The starting design was an 83-residue minibinder that laid a β-sheet across helices of its target, a RidA family protein from Alphaproteobacteria. All structures and binding effects described here were inferred by computation rather than observed.

Target sequence: MTITRIKSGAPWEALVGYCRAVVAPPFVFVSGTVGRNPDTGEMPADVEGQCANALTIIGRALEAAGTDFARVVRVTYYLPNRADFEPCWPQLRAAFGEHPPASTVIFADLLDPAMKIEIEVTAALKS

Starting binder: VALRLSRRQARRAIRRALREYGVRVRSRRSRYRVDFVDGGRSSRRTQVHTVTVGGRRFLITFYSDDPDDVDPDTIPYYIVRLN

Computed backbone of the complex, before any changes:
Amino acid sequence: MTITRIKSGAPWEALVGYCRAVVAPPFVFVSGTVGRNPDTGEMPADVEGQCANALTIIGRALEAAGTDFARVVRVTYYLPNRADFEPCWPQLRAAFGEHPPASTVIFADLLDPAMKIEIEVTAALKS
Amino acid sequence: VALRLSRRQARRAIRRALREYGVRVRSRRSRYRVDFVDGGRSSRRTQVHTVTVGGRRFLITFYSDDPDDVDPDTIPYYIVRLN
Repeated sequence: MTITRIKSGAPWEALVGYCRAVVAPPFVFVSGTVGRNPDTGEMPADVEGQCANALTIIGRALEAAGTDFARVVRVTYYLPNRADFEPCWPQLRAAFGEHPPASTVIFADLLDPAMKIEIEVTAALKS
Repeated sequence: VALRLSRRQARRAIRRALREYGVRVRSRRSRYRVDFVDGGRSSRRTQVHTVTVGGRRFLITFYSDDPDDVDPDTIPYYIVRLN
């Protein structure tokens, strides 16, 4: 079994000692992902924008691991505010609804007060 | 008030989003299918679509804090490639 680490180059990876994703066959583990725009660095004020950014980052990590959203088997959502989850449902249903993963929602503070959602996924690699 | 793009406006906005992403969309040769996931009623600020173009699936989220100022040529959006 070969373990591969996918890095994004983000400053926090070196400072804290984490990477974007770890490929440990037959799975890939994507780090908890917040909604910062990966191209501009902007954090939208609304949770829907943060959700979209988090899904974009996760999708890129899954692609780099050779898999995609249809192979996600576990998702965990972390939100500081209960009211922020339902506004994300349309996007989550679009991303996960065809192949629903095992799912957990936790309400807890995140690293920065501006962060409204963090998404953590595990996916199966393609055969 | 929920964000409302009409079906015609949504098609126009989707084509813009795909074009800006770098996906060529033509009605006859580069067929695509628009799957309508949510018309904005479950989120006041968004309207969400899944679109398939040449085997590629996209999640497109249109959003606005001002549902009365909806213009398919300028409405902000997020686009996520699903596969």

On the binder's second strand, T46 rested against the target's E48, and V48 against P90 and Q91. On the third, L59 covered the target's Q91, A94 and A95, while R57 formed a salt bridge with E98. On the fourth, Y78 lay over the target's G49 and A52, and V80 over L55, T56 and F69. Just beyond, L82 shared a backbone hydrogen bond with the target's F69.

Each design was compared with the parent sequence, meaning the best binder up to that point. Mutations always refer to the binder, and the residues they touched belong to the target.

## Design 1

The mutations were E20->A in the first helix, Q47->A in the second strand and Y63->R in the third. None of the original residues had steady contact with the target.

Put simply, the set was predicted to make the binder hold more tightly, and it was carried forward. R63 formed a salt bridge with the target's loop residue D46, while neither alanine engaged. The charge pair was the likeliest explanation, although it was not tested alone.

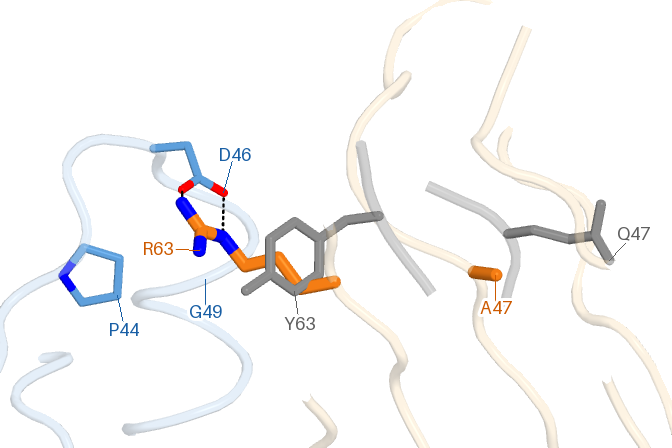
Y63->R and Q47->A are shown with the target's P44, D46 and G49, with old side chains in gray, new ones in orange and target residues in blue. In every panel, a dashed line is a polar contact in that particular model; the discussion ignores those that don't recur across predictions.

## Design 2

R45->K changed a loop residue that grazed the target's D46, and V80->A shortened the valine resting on T56 and F69.

The pair amounted to a large predicted downgrade. K45 had no steady partner, A80 only brushed F69, and the binder's S43 lost its hydrogen bond to the target's E48. Alanine probably left a hydrophobic patch underfilled.

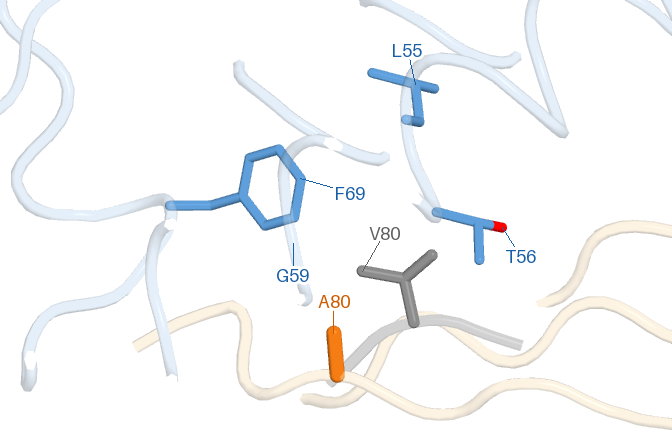
V80->A is shown with the target's L55, T56, G59 and F69.

## Design 3

R45->K, beside the target's D46, returned with Y21->R, S30->R and Y78->N. Y21 had skimmed E63, S30 had no steady partner, and Y78 had leaned on A52 and N53.

The computed effect was favorable, and this became the parent sequence. N78 hydrogen-bonded to the target's N53, T56 and the backbone of A52, and K45 settled against D46. The new arginines added no steady contact. A compact amide, able both to donate and to accept hydrogen bonds, appeared to suit this polar stretch of helix better than an aromatic ring, though the gain belonged to the whole set.

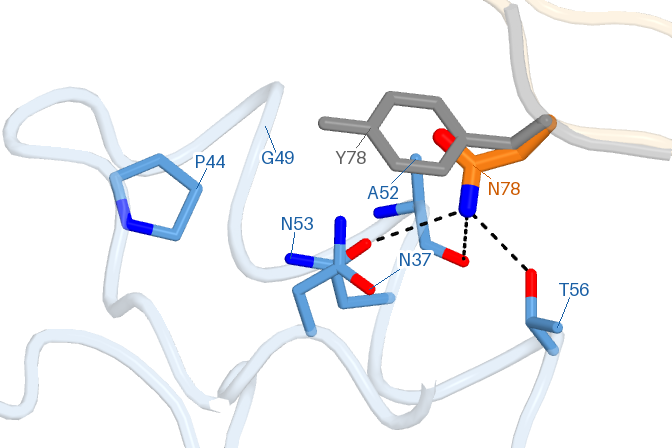
Y78->N is shown with the target's N37, P44, G49, A52, N53 and T56.

## Design 4

This design combined K45->A, V80->I, L82->E and N83->D. K45 had touched the target's D46, V80 had covered T56 and F69, and N83 had grazed D68. L82 had nestled against F69 and A95, with backbone hydrogen bonds to F69 and A70.

Predicted binding got much worse, and no reliable placement of the binder emerged. Glutamate on a hydrophobic patch and aspartate near the target's acidic D68 were both plausible liabilities.

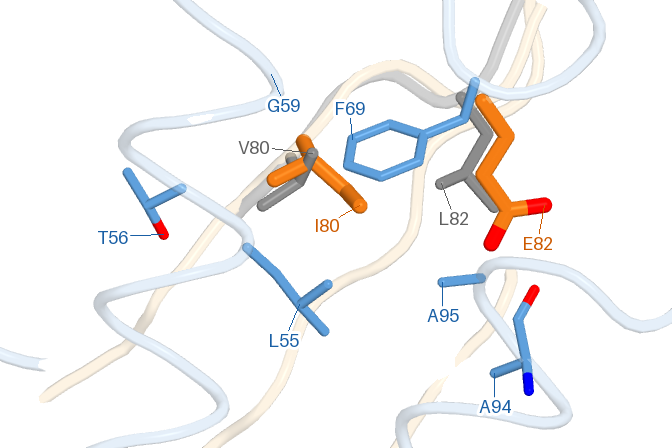
L82->E and V80->I are shown with the target's L55, T56, G59, F69, A94 and A95.

## Design 5

The mutations were S42->G, T50->M, N78->V and L82->N. S42 had met the target's P87 and T50 its A94, while N78 supplied hydrogen bonds around N53 and L82 lay against F69 and A95.

Together they made modelled binding far weaker, leaving the binder's position uncertain. Valine could not reproduce the amide's hydrogen bonds, and asparagine lacked leucine's nonpolar surface, so either loss may have mattered.

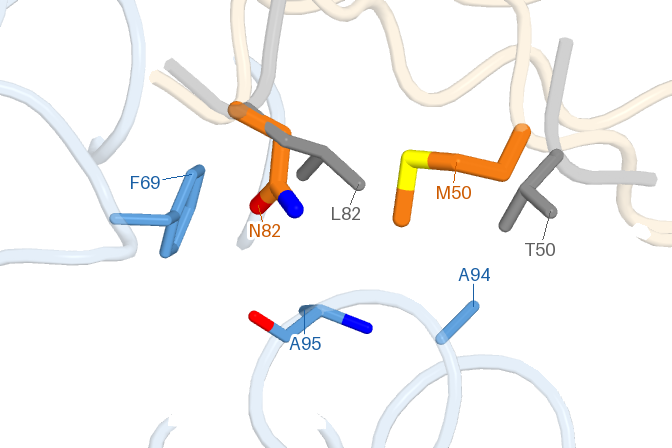
L82->N and T50->M are shown with the target's F69, A94 and A95.

## Design 6

D35->R and D68->A altered binder residues with no steady partners. N78->Y replaced the amide bonded to the target's A52, N53 and T56.

In terms of predicted binding, this was a long step back from the parent sequence. Y78 touched A52 and N53 without those hydrogen bonds, and the binder's T50 and L59 slipped off the target's A94. Since the other mutated positions still made no steady contact, the result supported a role for asparagine at 78.

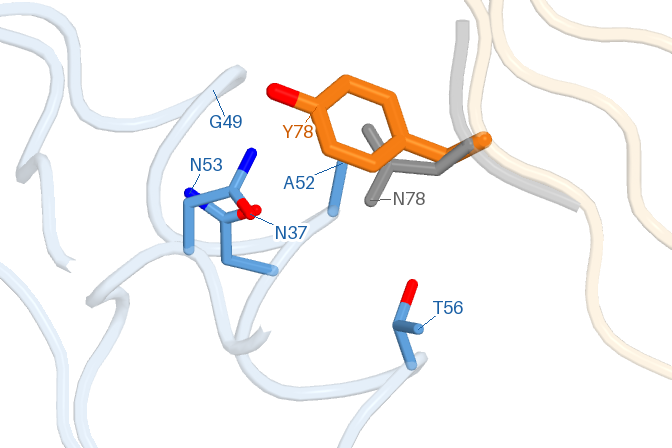
N78->Y is shown with the target's N37, G49, A52, N53 and T56.

## Design 7

Here G39->A, K45->Y, R57->A and L82->M came together. G39 had brushed the target's P90, and R57 its A94 and E98. K45 had rested on D46, and L82 on F69 and A95.

The binder was expected to stick much less tightly. M82 preserved leucine's contacts, but the other new residues had no steady partners. The binder's T46, V48 and T61 also lost contacts with the target's E48, P90 and Q91, respectively, suggesting a less secure seat for the sheet.

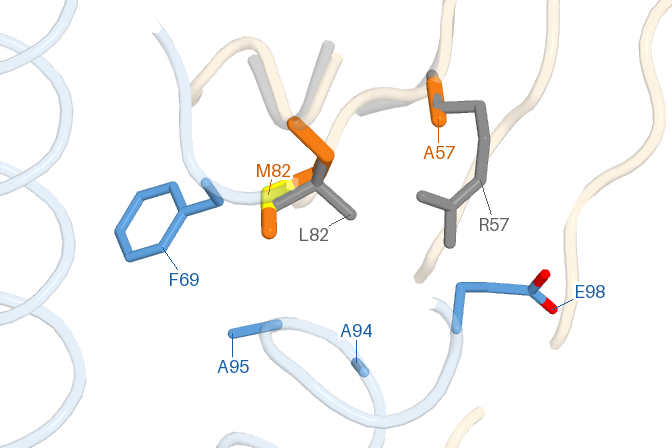
L82->M and R57->A are shown with the target's F69, A94, A95 and E98.

## Design 8

V51->A changed a strand residue with no steady partner. It accompanied N78->Y, at the hydrogen-bonding site around the target's N53, and V80->A, over T56 and F69.

The models marked this as a severe downgrade. Y78 lacked the amide's bonds, A80 only skimmed L55, T56 and F69, and the binder's L59 left the target's A94 and A95. A salt bridge regained between the binder's R57 and the target's E98 apparently could not compensate.

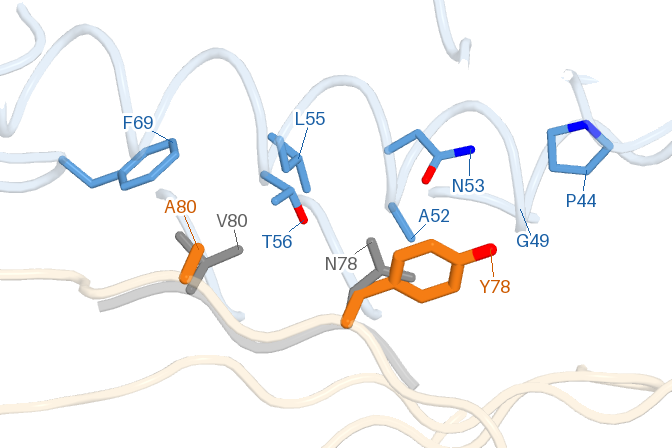
N78->Y and V80->A are shown with the target's P44, G49, A52, N53, L55, T56 and F69.

## Design 9

N78->Y and V80->A again replaced the residues flanking the target's T56. This time they came with R41->K, at a loop arginine salt-bridged to E86.

The predicted effect was strongly unfavorable. K41 lost the bridge and A80 made only glancing contact. Y78 found a hydrogen bond to the target's N37, but this seemed a poor exchange for the interactions given up along the helix.

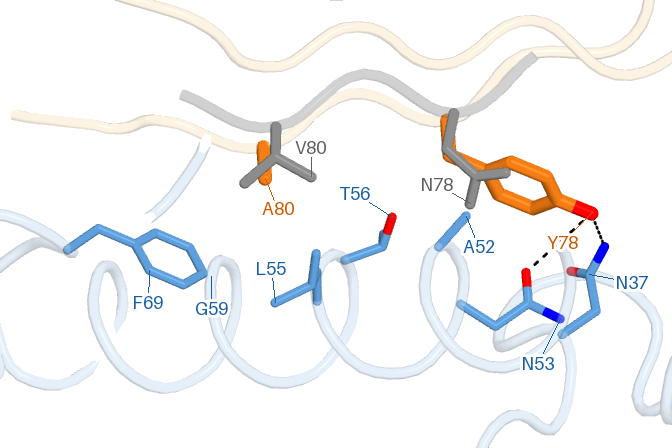
N78->Y and V80->A are shown with the target's N37, A52, N53, L55, T56, G59 and F69.

## Design 10

The mutations were R57->E, V80->W and R81->A. R57 had lightly touched the target's A94 and E98, V80 had sat on T56 and F69, and R81 had grazed F69.

Computed binding fell sharply, with no dependable bound arrangement. Glutamate may have repelled the target's E98, and tryptophan may have been too bulky for valine's place.

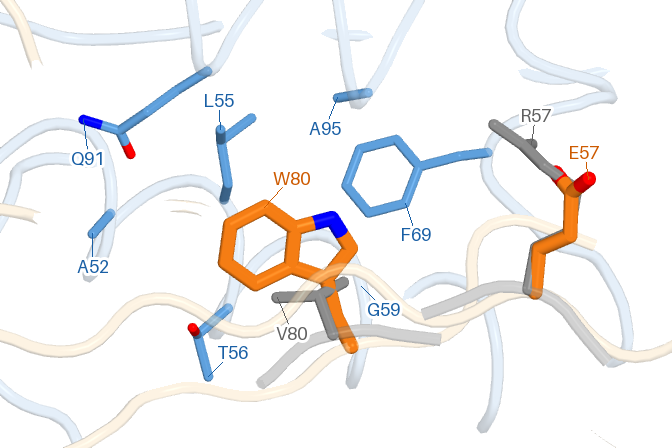
V80->W and R57->E are shown with the target's A52, L55, T56, G59, F69, Q91 and A95.

## Design 11

R31->G removed a loop side chain with no steady partner. T50->V exchanged a hydroxyl for a methyl on the second strand, where threonine touched the target's A94.

These mutations made predicted binding stronger and entered the parent sequence. V50 stayed on A94, and the binder's F36 and D38 gained contact with the target's A94 and P90, respectively. Some packing was lost, including that of the binder's V80 on the target's F69. Valine plausibly matched alanine's nonpolar surface better, though an effect of glycine on the loop could not be excluded.

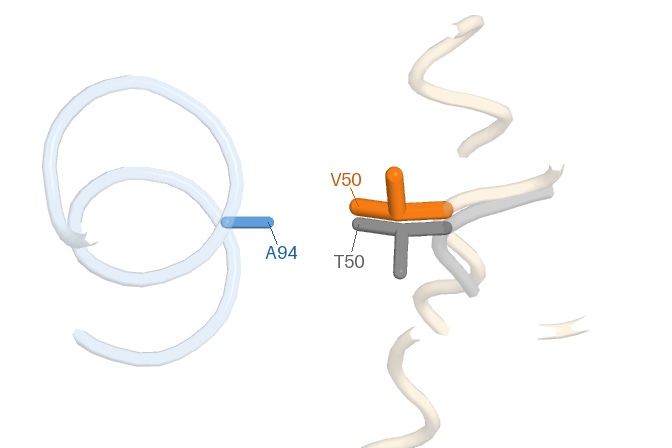
T50->V is shown with the target's A94.

## Design 12

S42->K lengthened a loop residue that skimmed the target's E86, P87 and P90. V80->W enlarged the valine now resting on T56 and G59.

For predicted binding, this was a major retreat from the parent sequence. K42 only brushed E86, whereas W80 spread over G59, R60, E63 and F69 and hydrogen-bonded to G59's backbone. However, the binder's T46 lost its backbone bond to the target's E48, and V48 left P90. The large ring may have gained its contacts by displacing the sheet.

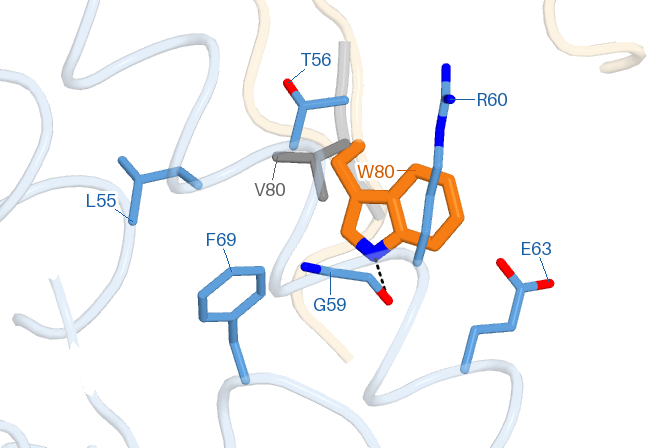
V80->W is shown with the target's L55, T56, G59, R60, E63 and F69.

## Design 13

This design introduced V48->D, R63->P, V80->N and L82->M. V48 had covered the target's P90 and Q91, and R63 had paired with D46 and touched G49. V80 had lain on T56 and G59, and L82 on F69.

Put simply, the binder was predicted to hold far less tightly, and it could not be placed with confidence. Proline removed the charge needed for the salt bridge and probably disturbed the strand, while polar replacements for the valines likely spoiled packing.

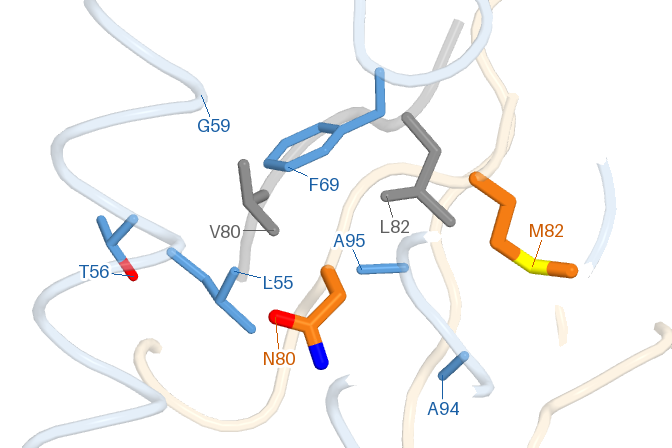
L82->M and V80->N, laid onto the earlier design's pose, are shown with the target's L55, T56, G59, F69, A94 and A95.

## Design 14

The mutations were S42->Q, V48->M, T61->V and I79->T. V48 had met the target's P90 and Q91, and T61 its A52 and Q91. S42 had only glanced off E86, P87 and P90, and I79 off T56.

The result was a steep computed downgrade with no trustworthy pose. Methionine may have crowded the center of the interface, or threonine's hydroxyl may have been missed beside Q91, but the causes could not be separated.

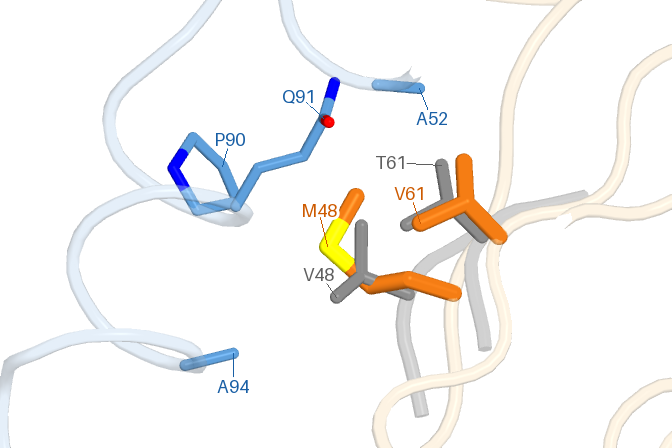
V48->M and T61->V are shown with the target's A52, P90, Q91 and A94.

## Design 15

R21->H and N83->D changed residues that grazed the target's E63 and D68, respectively. K45->Y replaced the lysine on D46, and L59->I reshaped the leucine on A95.

The modelled effect was highly unfavorable. H21 had no steady partner, Y45 only brushed E48, I59 touched A94 and A95, and D83 lay near D68 and A70. These modest contact changes did not explain so large a decline. Charge may have contributed, since the binder became more negative opposite acidic target residues.

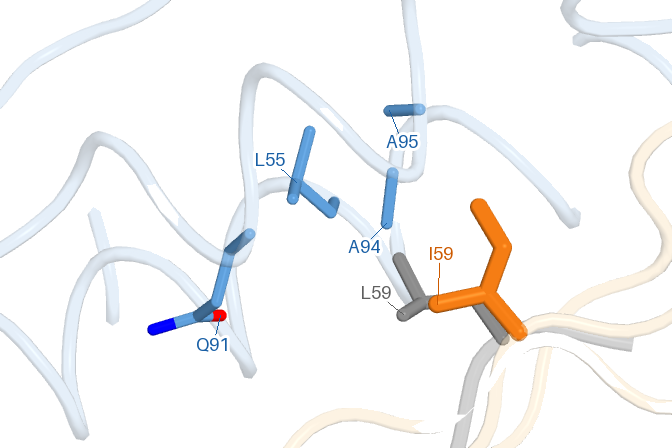
L59->I is shown with the target's L55, Q91, A94 and A95.

## Design 16

S43->R and T46->N replaced residues hydrogen-bonded to the target's E48. L82->Y enlarged the leucine on F69, and N83->H changed its neighbor, which skimmed D68.

Predicted binding became far worse, and the binder had no convincing position. Although arginine offered a charge complementary to E48, the short hydroxyl side chains may have fitted there better. Tyrosine may also have crowded F69.

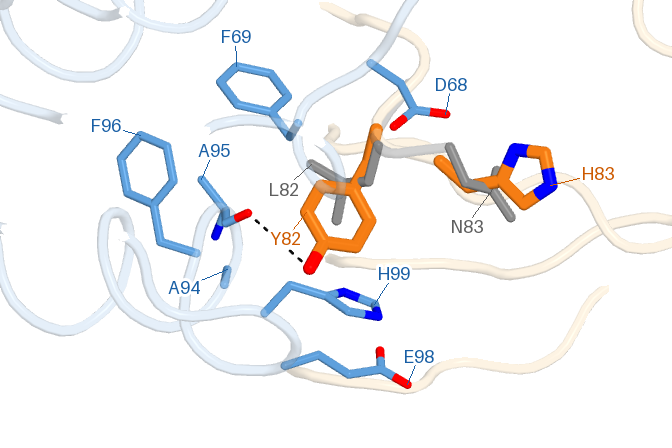
L82->Y and N83->H are shown with the target's D68, F69, A94, A95, F96, E98 and H99.

## The resulting binder

Design 11 was the best overall, with a confidently modelled interface and predicted binding far better than at the start. It carried E20->A, Y21->R, S30->R, R31->G, R45->K, Q47->A, T50->V, Y63->R and Y78->N.

Final binder: VALRLSRRQARRAIRRALRARGVRVRSRRRGYRVDFVDGGRSSRKTAVHVVTVGGRRFLITFRSDDPDDVDPDTIPYNIVRLN

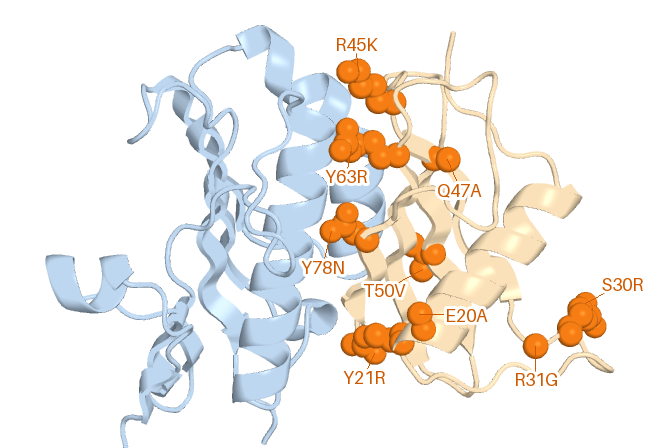
The whole final complex is shown with the target in pale blue, the binder in pale orange and side chains that differ from the start as orange spheres.

## What the predictions favored

Because mutations always came in groups, preferences at single positions remained inferences. At the target's acidic edge, the predictions favored the binder's R63 and K45 beside D46, and the small hydroxyls of S43 and T46 at E48. Along the adjoining helix, they favored asparagine at binder position 78, hydrogen-bonding to N53 and T56.

Elsewhere they mostly favored modest nonpolar side chains: the binder's V48 on the target's P90 and Q91, V50 on A94, L59 on A95, V80 on T56 and G59, and L82 on F69, where a backbone hydrogen bond also formed. The binder's T61 spanned the target's A52 and Q91, while F36 lay on R93 and A94, and D38 formed a salt bridge with R93.

The changes to avoid, as far as these predictions went, were loss of the binder's amide at 78, shrinking or enlarging V80, polar replacements at 48, 80 or 82, proline at 63, and added negative charge near the target's D68 or E98.